Biochemist: The target is the energy transducer TonB from Stenotrophomonas: MSAAERRVYLLQEQAHAIALATEGQSPDARLAETYASVDAASQHLYPVQLDDRRRPERGDGTAIIFVRVDEHGNHDGAELVRGSGSAALDEAAVQATTRWRYTAASRDGVPVPGIVRIMVSLDEL

The starting minibinder is: SHLFEAVKNMLKILLKKAKEIEKKQGPVHGTQVVKKRSKELIKEVEKLGKEFDKAVKEGDEKEIEKILDKVQTVLDSGRMMLMILQELS

Here is the predicted structure of the unmutated complex.
Amino acid sequence: MSAAERRVYLLQEQAHAIALATEGQSPDARLAETYASVDAASQHLYPVQLDDRRRPERGDGTAIIFVRVDEHGNHDGAELVRGSGSAALDEAAVQATTRWRYTAASRDGVPVPGIVRIMVSLDEL
Amino acid sequence: SHLFEAVKNMLKILLKKAKEIEKKQGPVHGTQVVKKRSKELIKEVEKLGKEFDKAVKEGDEKEIEKILDKVQTVLDSGRMMLMILQELS
Repeated sequence: MSAAERRVYLLQEQAHAIALATEGQSPDARLAETYASVDAASQHLYPVQLDDRRRPERGDGTAIIFVRVDEHGNHDGAELVRGSGSAALDEAAVQATTRWRYTAASRDGVPVPGIVRIMVSLDEL
Repeated sequence: SHLFEAVKNMLKILLKKAKEIEKKQGPVHGTQVVKKRSKELIKEVEKLGKEFDKAVKEGDEKEIEKILDKVQTVLDSGRMMLMILQELS
């Protein structure tokens, strides 16, 4: 099997694994669980800043954000997964993630792209 | 080839799951992200498939490698979308 053919096969297997996991048919989710990490000290240095801390009329005041971290530990974008009910908190939280320090995910000792789950609660500000 | 159909099928399954979650819970940021991104990537994968067939026909090994790099990026996005949907389920 040539190097290109092996690469095609491995990519195809990743697509199948993600599809099966999405349908709830795969008990092994290792391909879907590549976690990076965030440096807590950097979060302390650059906390989420918000002037208006009033509780929202809807939502529980907690935002959940997934941050993409590349294989070099760089912030590669963020997605708001669940809003807090406060647009100001959501925006402040997403913006703060760009100032933090990250460590790339690792697979078999090799740095790889990964995701870190960030939770920001109005109560914790 | 089988690769691009498998990747496109993966994206359609992610899209379908996001729609199922919205029927139960209403639209939320995460499902809206998955729907938008999966639709965009389906179009990109169709384009990559055509480019791949051309690159193979021409023996353009550098272009083949570039296209496979882009497929890996689509799969990384697919994993993120799966994790988003798992968070919401």

Structural biologist: All structures and binding effects here are computed with a model, not measured.

Biochemist: What does the binder substitution R79→I do in helix 3?

Structural biologist: It is predicted to weaken binding. Arginine lies against target I18 and L31 and hydrogen-bonds to Q14. Isoleucine keeps both nonpolar contacts and adds target T34, but cannot form the hydrogen bond, which may explain the loss. The starting design remains the reference.

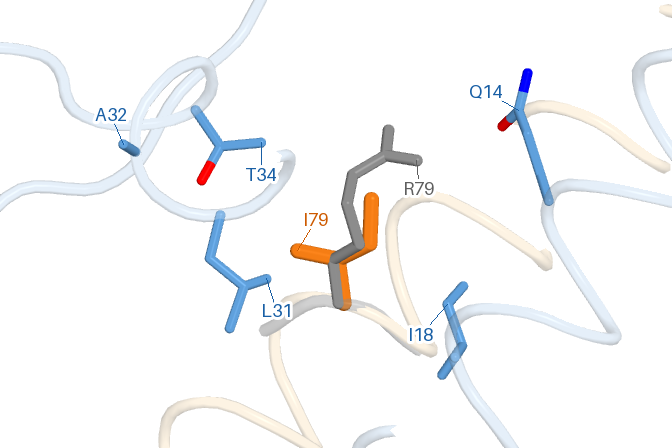
R79→I near target Q14, I18, L31 and T34, with the old side chain gray, the new one orange and target residues blue. The close-ups each come from a single predicted structure, whose polar contacts are dashed; the text goes by what most predictions agree on, which may be fewer bonds.

Biochemist: And L68→F, in the same helix?

Structural biologist: The modelled interface is essentially unchanged. Leucine already meets target R7, V8 and L11. The larger ring also reaches A4, to no evident benefit, so leucine stays.

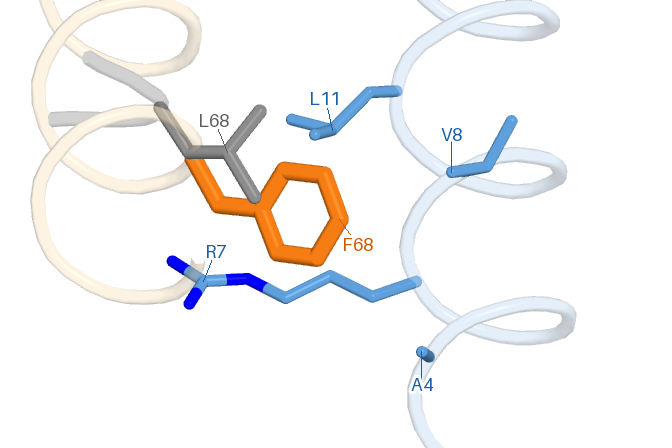
L68→F beside target A4, R7, V8 and L11.

Biochemist: How does R79→Y fare?

Structural biologist: This variant is predicted to bind more weakly and is dropped. Like isoleucine, tyrosine touches target I18, L31 and T34 without bonding to Q14. Together, the two substitutions suggest that added packing does not replace what the long, charged arginine offers.

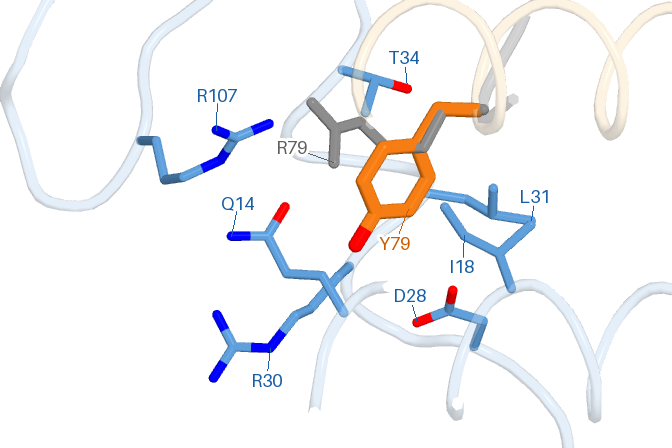
R79→Y with surrounding target residues, including Q14, I18, L31 and T34.

Biochemist: What about Q72→M/E87→K, both in helix 3?

Structural biologist: The pair is predicted to destabilize the complex and is not kept. Methionine preserves the contact with target L11 but loses glutamine's hydrogen bond to Q14. Binder E87 forms a salt bridge with target R117 and rests against I64, F66 and V81, whereas lysine finds no lasting partner. Binder M83 and L88 also lose target Y35 and V81, respectively. Repulsion between lysine and R117 is plausible, but this step cannot separate the substitutions.

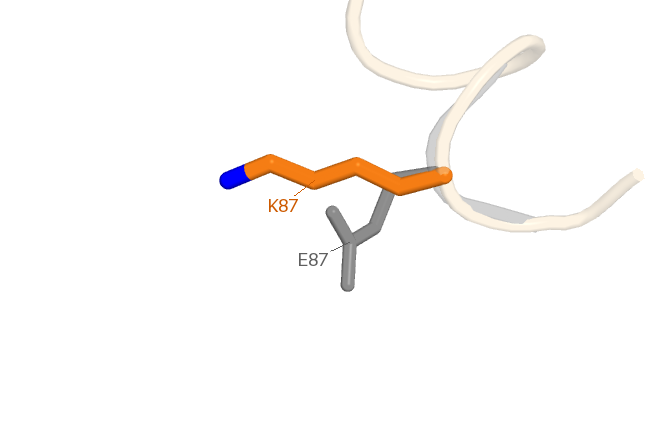
E87→K, with the old binder superimposed on the new pose and no target residue near enough to draw.

Biochemist: Does M80→F, also in helix 3, make a difference?

Structural biologist: Predicted binding stays about level. Either side chain sits against target F66, R68, E79 and I115, on the strands. Elsewhere, binder R79 gains a salt bridge to target D28, while binder M83 loses target F66. The reference stands.

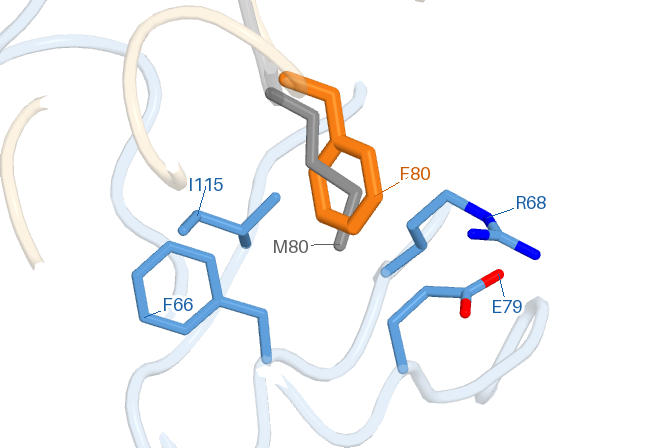
M80→F among target F66, R68, E79 and I115.

Biochemist: What comes of M10→A/P27→K?

Structural biologist: The modelled interface is no better or worse, and neither is adopted. Alanine in helix 1 still touches target A15 and I18, and loop position 27 has no persistent contact either way. Target I18 gains binder L14 as a neighbour and loses binder L82.

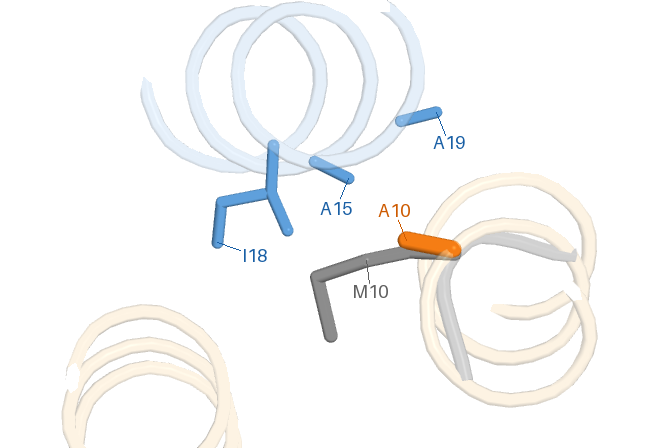
M10→A facing target A15, I18 and A19.

Biochemist: And V28→F, in that loop?

Structural biologist: It has little predicted effect on binding, so valine stays. Valine only grazes target V81, while phenylalanine leans on target R82, and binder M83 picks up target T34. Extra contacts need not bring an advantage.

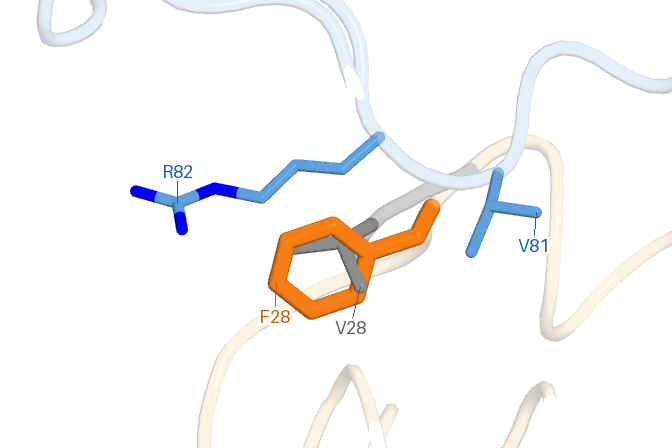
V28→F near target V81 and R82.

Biochemist: What happens with I13→V in helix 1?

Structural biologist: The variant is predicted to bind about as tightly as the reference and is not retained. Valine is one carbon smaller but reaches the same target residues, A19, T22 and E23, so that carbon seems dispensable.

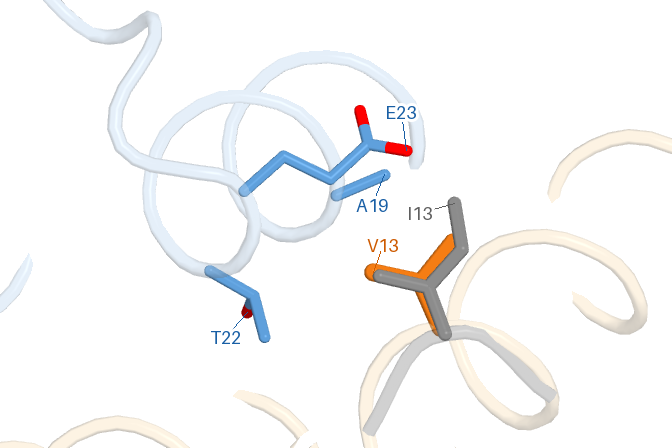
I13→V against target A19, T22 and E23.

Biochemist: How about H29→P/D76→S?

Structural biologist: The modelled interface improves, and this becomes the reference. Proline, at the start of helix 2, touches target L80 as histidine does. In helix 3, aspartate just brushes target P113, and serine has no consistent partner. Binder R79 gains target T34. These contacts do not really explain the result. Proline often suits a helix's first turn, and removing an unpaired charge may help, but neither substitution can be credited alone.

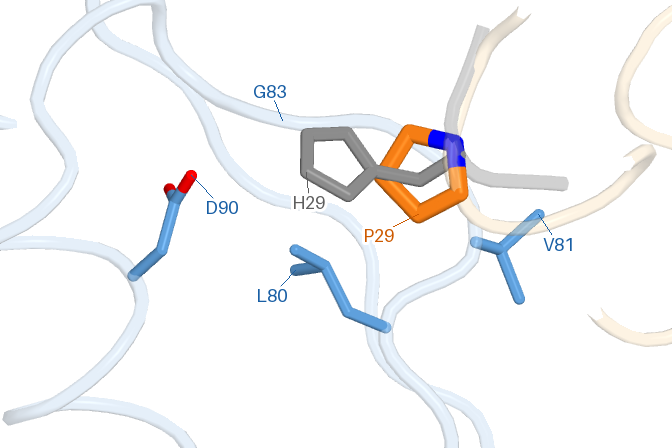
H29→P with target L80, V81, G83 and D90.

Biochemist: What does E65→A/L82→Y do in helix 3?

Structural biologist: Predicted stability is much the same, so both are left behind. Alanine trades glutamate's salt bridge with target R7 for a backbone hydrogen bond to it. Tyrosine keeps leucine's contacts with target A21 and T22 but loses I18. Binder R79 and M83 also lose target T34 and L31, respectively. The individual effects could be small or could cancel.

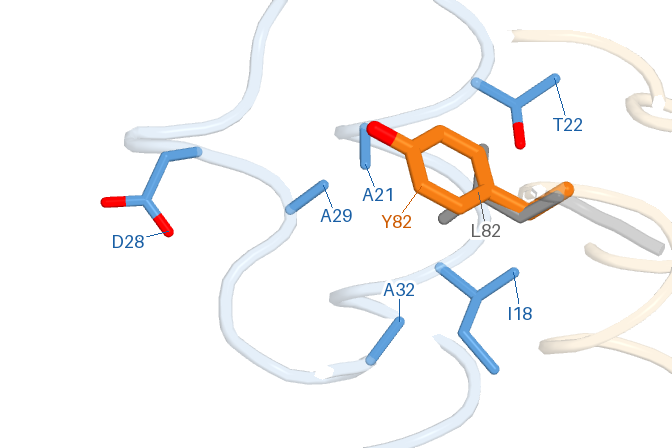
L82→Y amid target residues including I18, A21 and T22.

Biochemist: And M80→Y?

Structural biologist: This is predicted to strengthen binding, and it joins the reference. Tyrosine preserves methionine's contacts with target F66, R68, E79 and I115, and adds hydrogen bonds to E79 and the backbone of F66. Meanwhile, binder R37 loses both a salt bridge to target E79 and a like-charge encounter with target R68. Phenylalanine brings no gain here, albeit on the earlier reference, so the hydroxyl probably makes the difference.

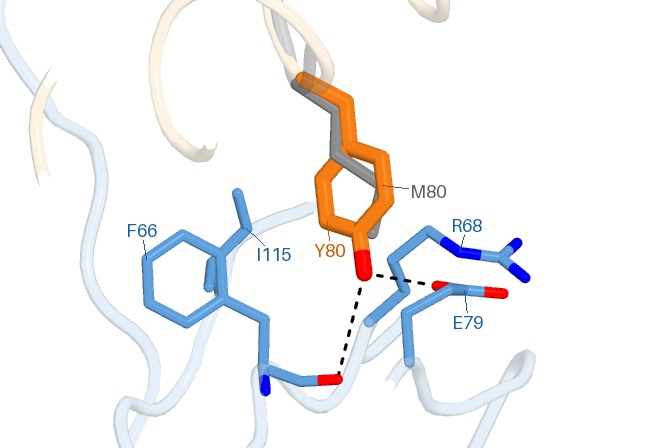
M80→Y among target F66, R68, E79 and I115.

Biochemist: How does I13→V behave on this reference?

Structural biologist: Again, predicted binding hardly moves. Both side chains meet target A19, T22 and E23, on a helix separate from the strands that hold the new tyrosine. Isoleucine stays.

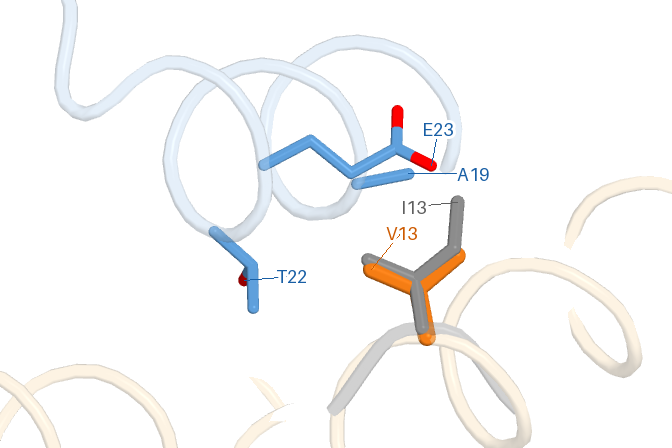
I13→V beside target A19, T22 and E23.

Biochemist: What is the effect of E87→M?

Structural biologist: The modelled interface deteriorates sharply, so glutamate is retained. Methionine still touches target I64 and F66 and reaches M119, but loses V81 and the salt bridge to R117. Binder R79 also comes close to the like-charged target R30. With the earlier lysine variant, this suggests that the site needs a negative charge opposite R117, which nonpolar contact cannot replace.

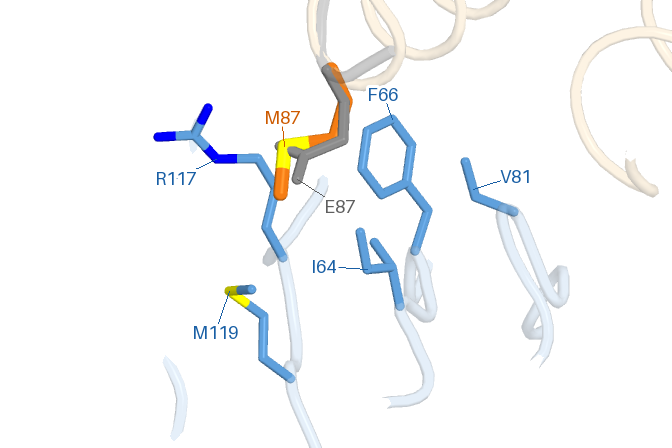
E87→M with target I64, F66, V81, R117 and M119.

Biochemist: What about M10→L?

Structural biologist: It is predicted to be roughly neutral and is not carried forward. Leucine keeps target A15 and I18 and gains A19, which binder I13 loses, so the packing seems merely redistributed.

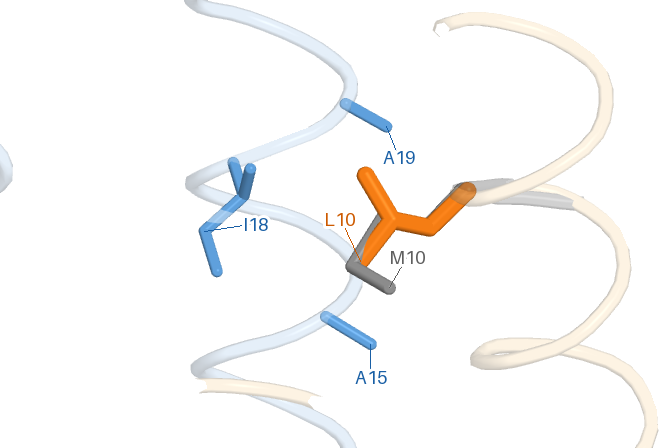
M10→L facing target A15, I18 and A19.

Biochemist: And S89→Q, at the binder's C-terminus?

Structural biologist: The modelled complex is about equally stable. Neither residue engages the target steadily, and binder M83 loses its contact with target E33 at no apparent cost. Serine remains.

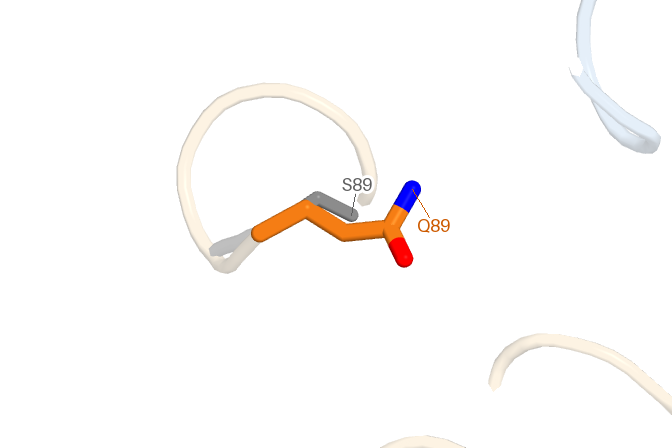
S89→Q, with no target residue close enough to show.

Biochemist: How does the step L68→I/L88→Q, in helix 3, turn out?

Structural biologist: Binding is predicted to weaken, and the reference holds. Isoleucine keeps target R7 and V8 but exchanges L11 for A4. Glutamine replaces leucine's packing against target V81 and R82 with a hydrogen bond to the V81 backbone. Binder Q72 also switches its hydrogen bond from target Q14 to R7. Lost nonpolar contact at either position, or that switch, could be responsible.

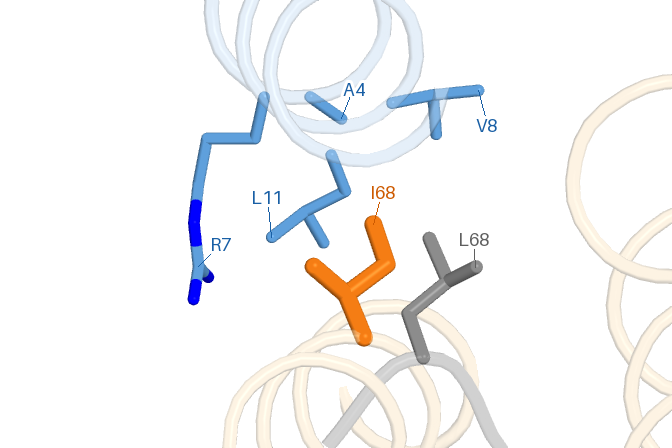
L68→I beside target A4, R7, V8 and L11.

Biochemist: What does H2→F/I13→V do in helix 1?

Structural biologist: It leaves predicted binding about where it is, and neither substitution is kept. Position 2 only skims target Q12 with either ring, and valine again preserves the contacts with target A19, T22 and E23.

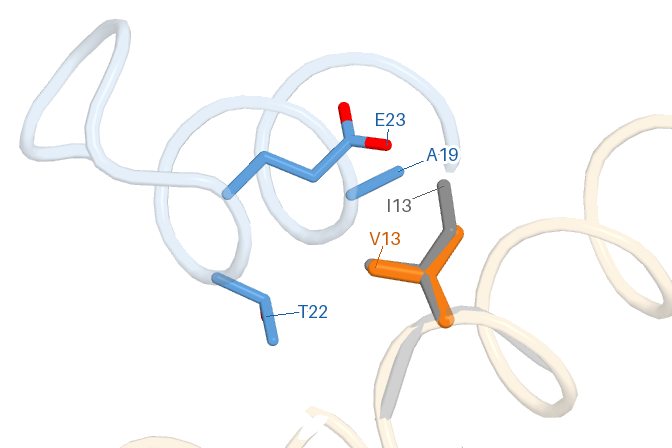
I13→V alongside target A19, T22 and E23.

Biochemist: Which design comes out best overall?

Structural biologist: The one carrying H29→P/D76→S/M80→Y. It is predicted to bind more tightly than the start, and its interface is modelled with confidence: SHLFEAVKNMLKILLKKAKEIEKKQGPVPGTQVVKKRSKELIKEVEKLGKEFDKAVKEGDEKEIEKILDKVQTVLSSGRYMLMILQELS

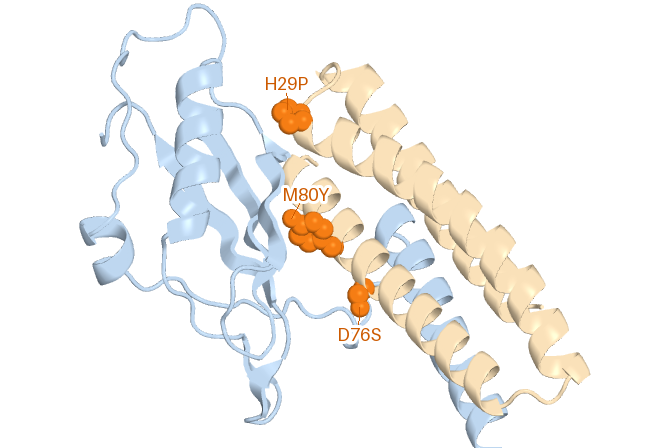
The final complex, with the target pale blue, the binder pale orange and the side chains changed by H29→P/D76→S/M80→Y as orange spheres.

Biochemist: So what does this target want from a binder?

Structural biologist: The predictions favor a long helix 3 that spans the target's helical and strand surfaces. Against the strands, they favor glutamate at binder position 87, paired with target R117, and tyrosine at 80, hydrogen-bonded to target E79 and the F66 backbone. Nearby, nonpolar binder I84 and L88 cover target V81, whose backbone bonds to that of binder G30. Binder P29 and S76 are favored as a pair.

Along the target helix, binder L3, L68, V71 and L75 surround target L11, binder Q72 bonds to target Q14, and acidic binder E65 and D69 meet target R7. Arginine is preferred at binder position 79, although its bond to Q14 is absent from the final model. Binder positions 10 and 13 tolerate the nonpolar alternatives tried, and changes at peripheral positions 2, 27, 28 and 89 bring no gain.

Above all, the predictions argue against removing the negative charge at binder position 87. They also disfavor isoleucine or tyrosine at 79, and the combination of isoleucine at 68 with glutamine at 88.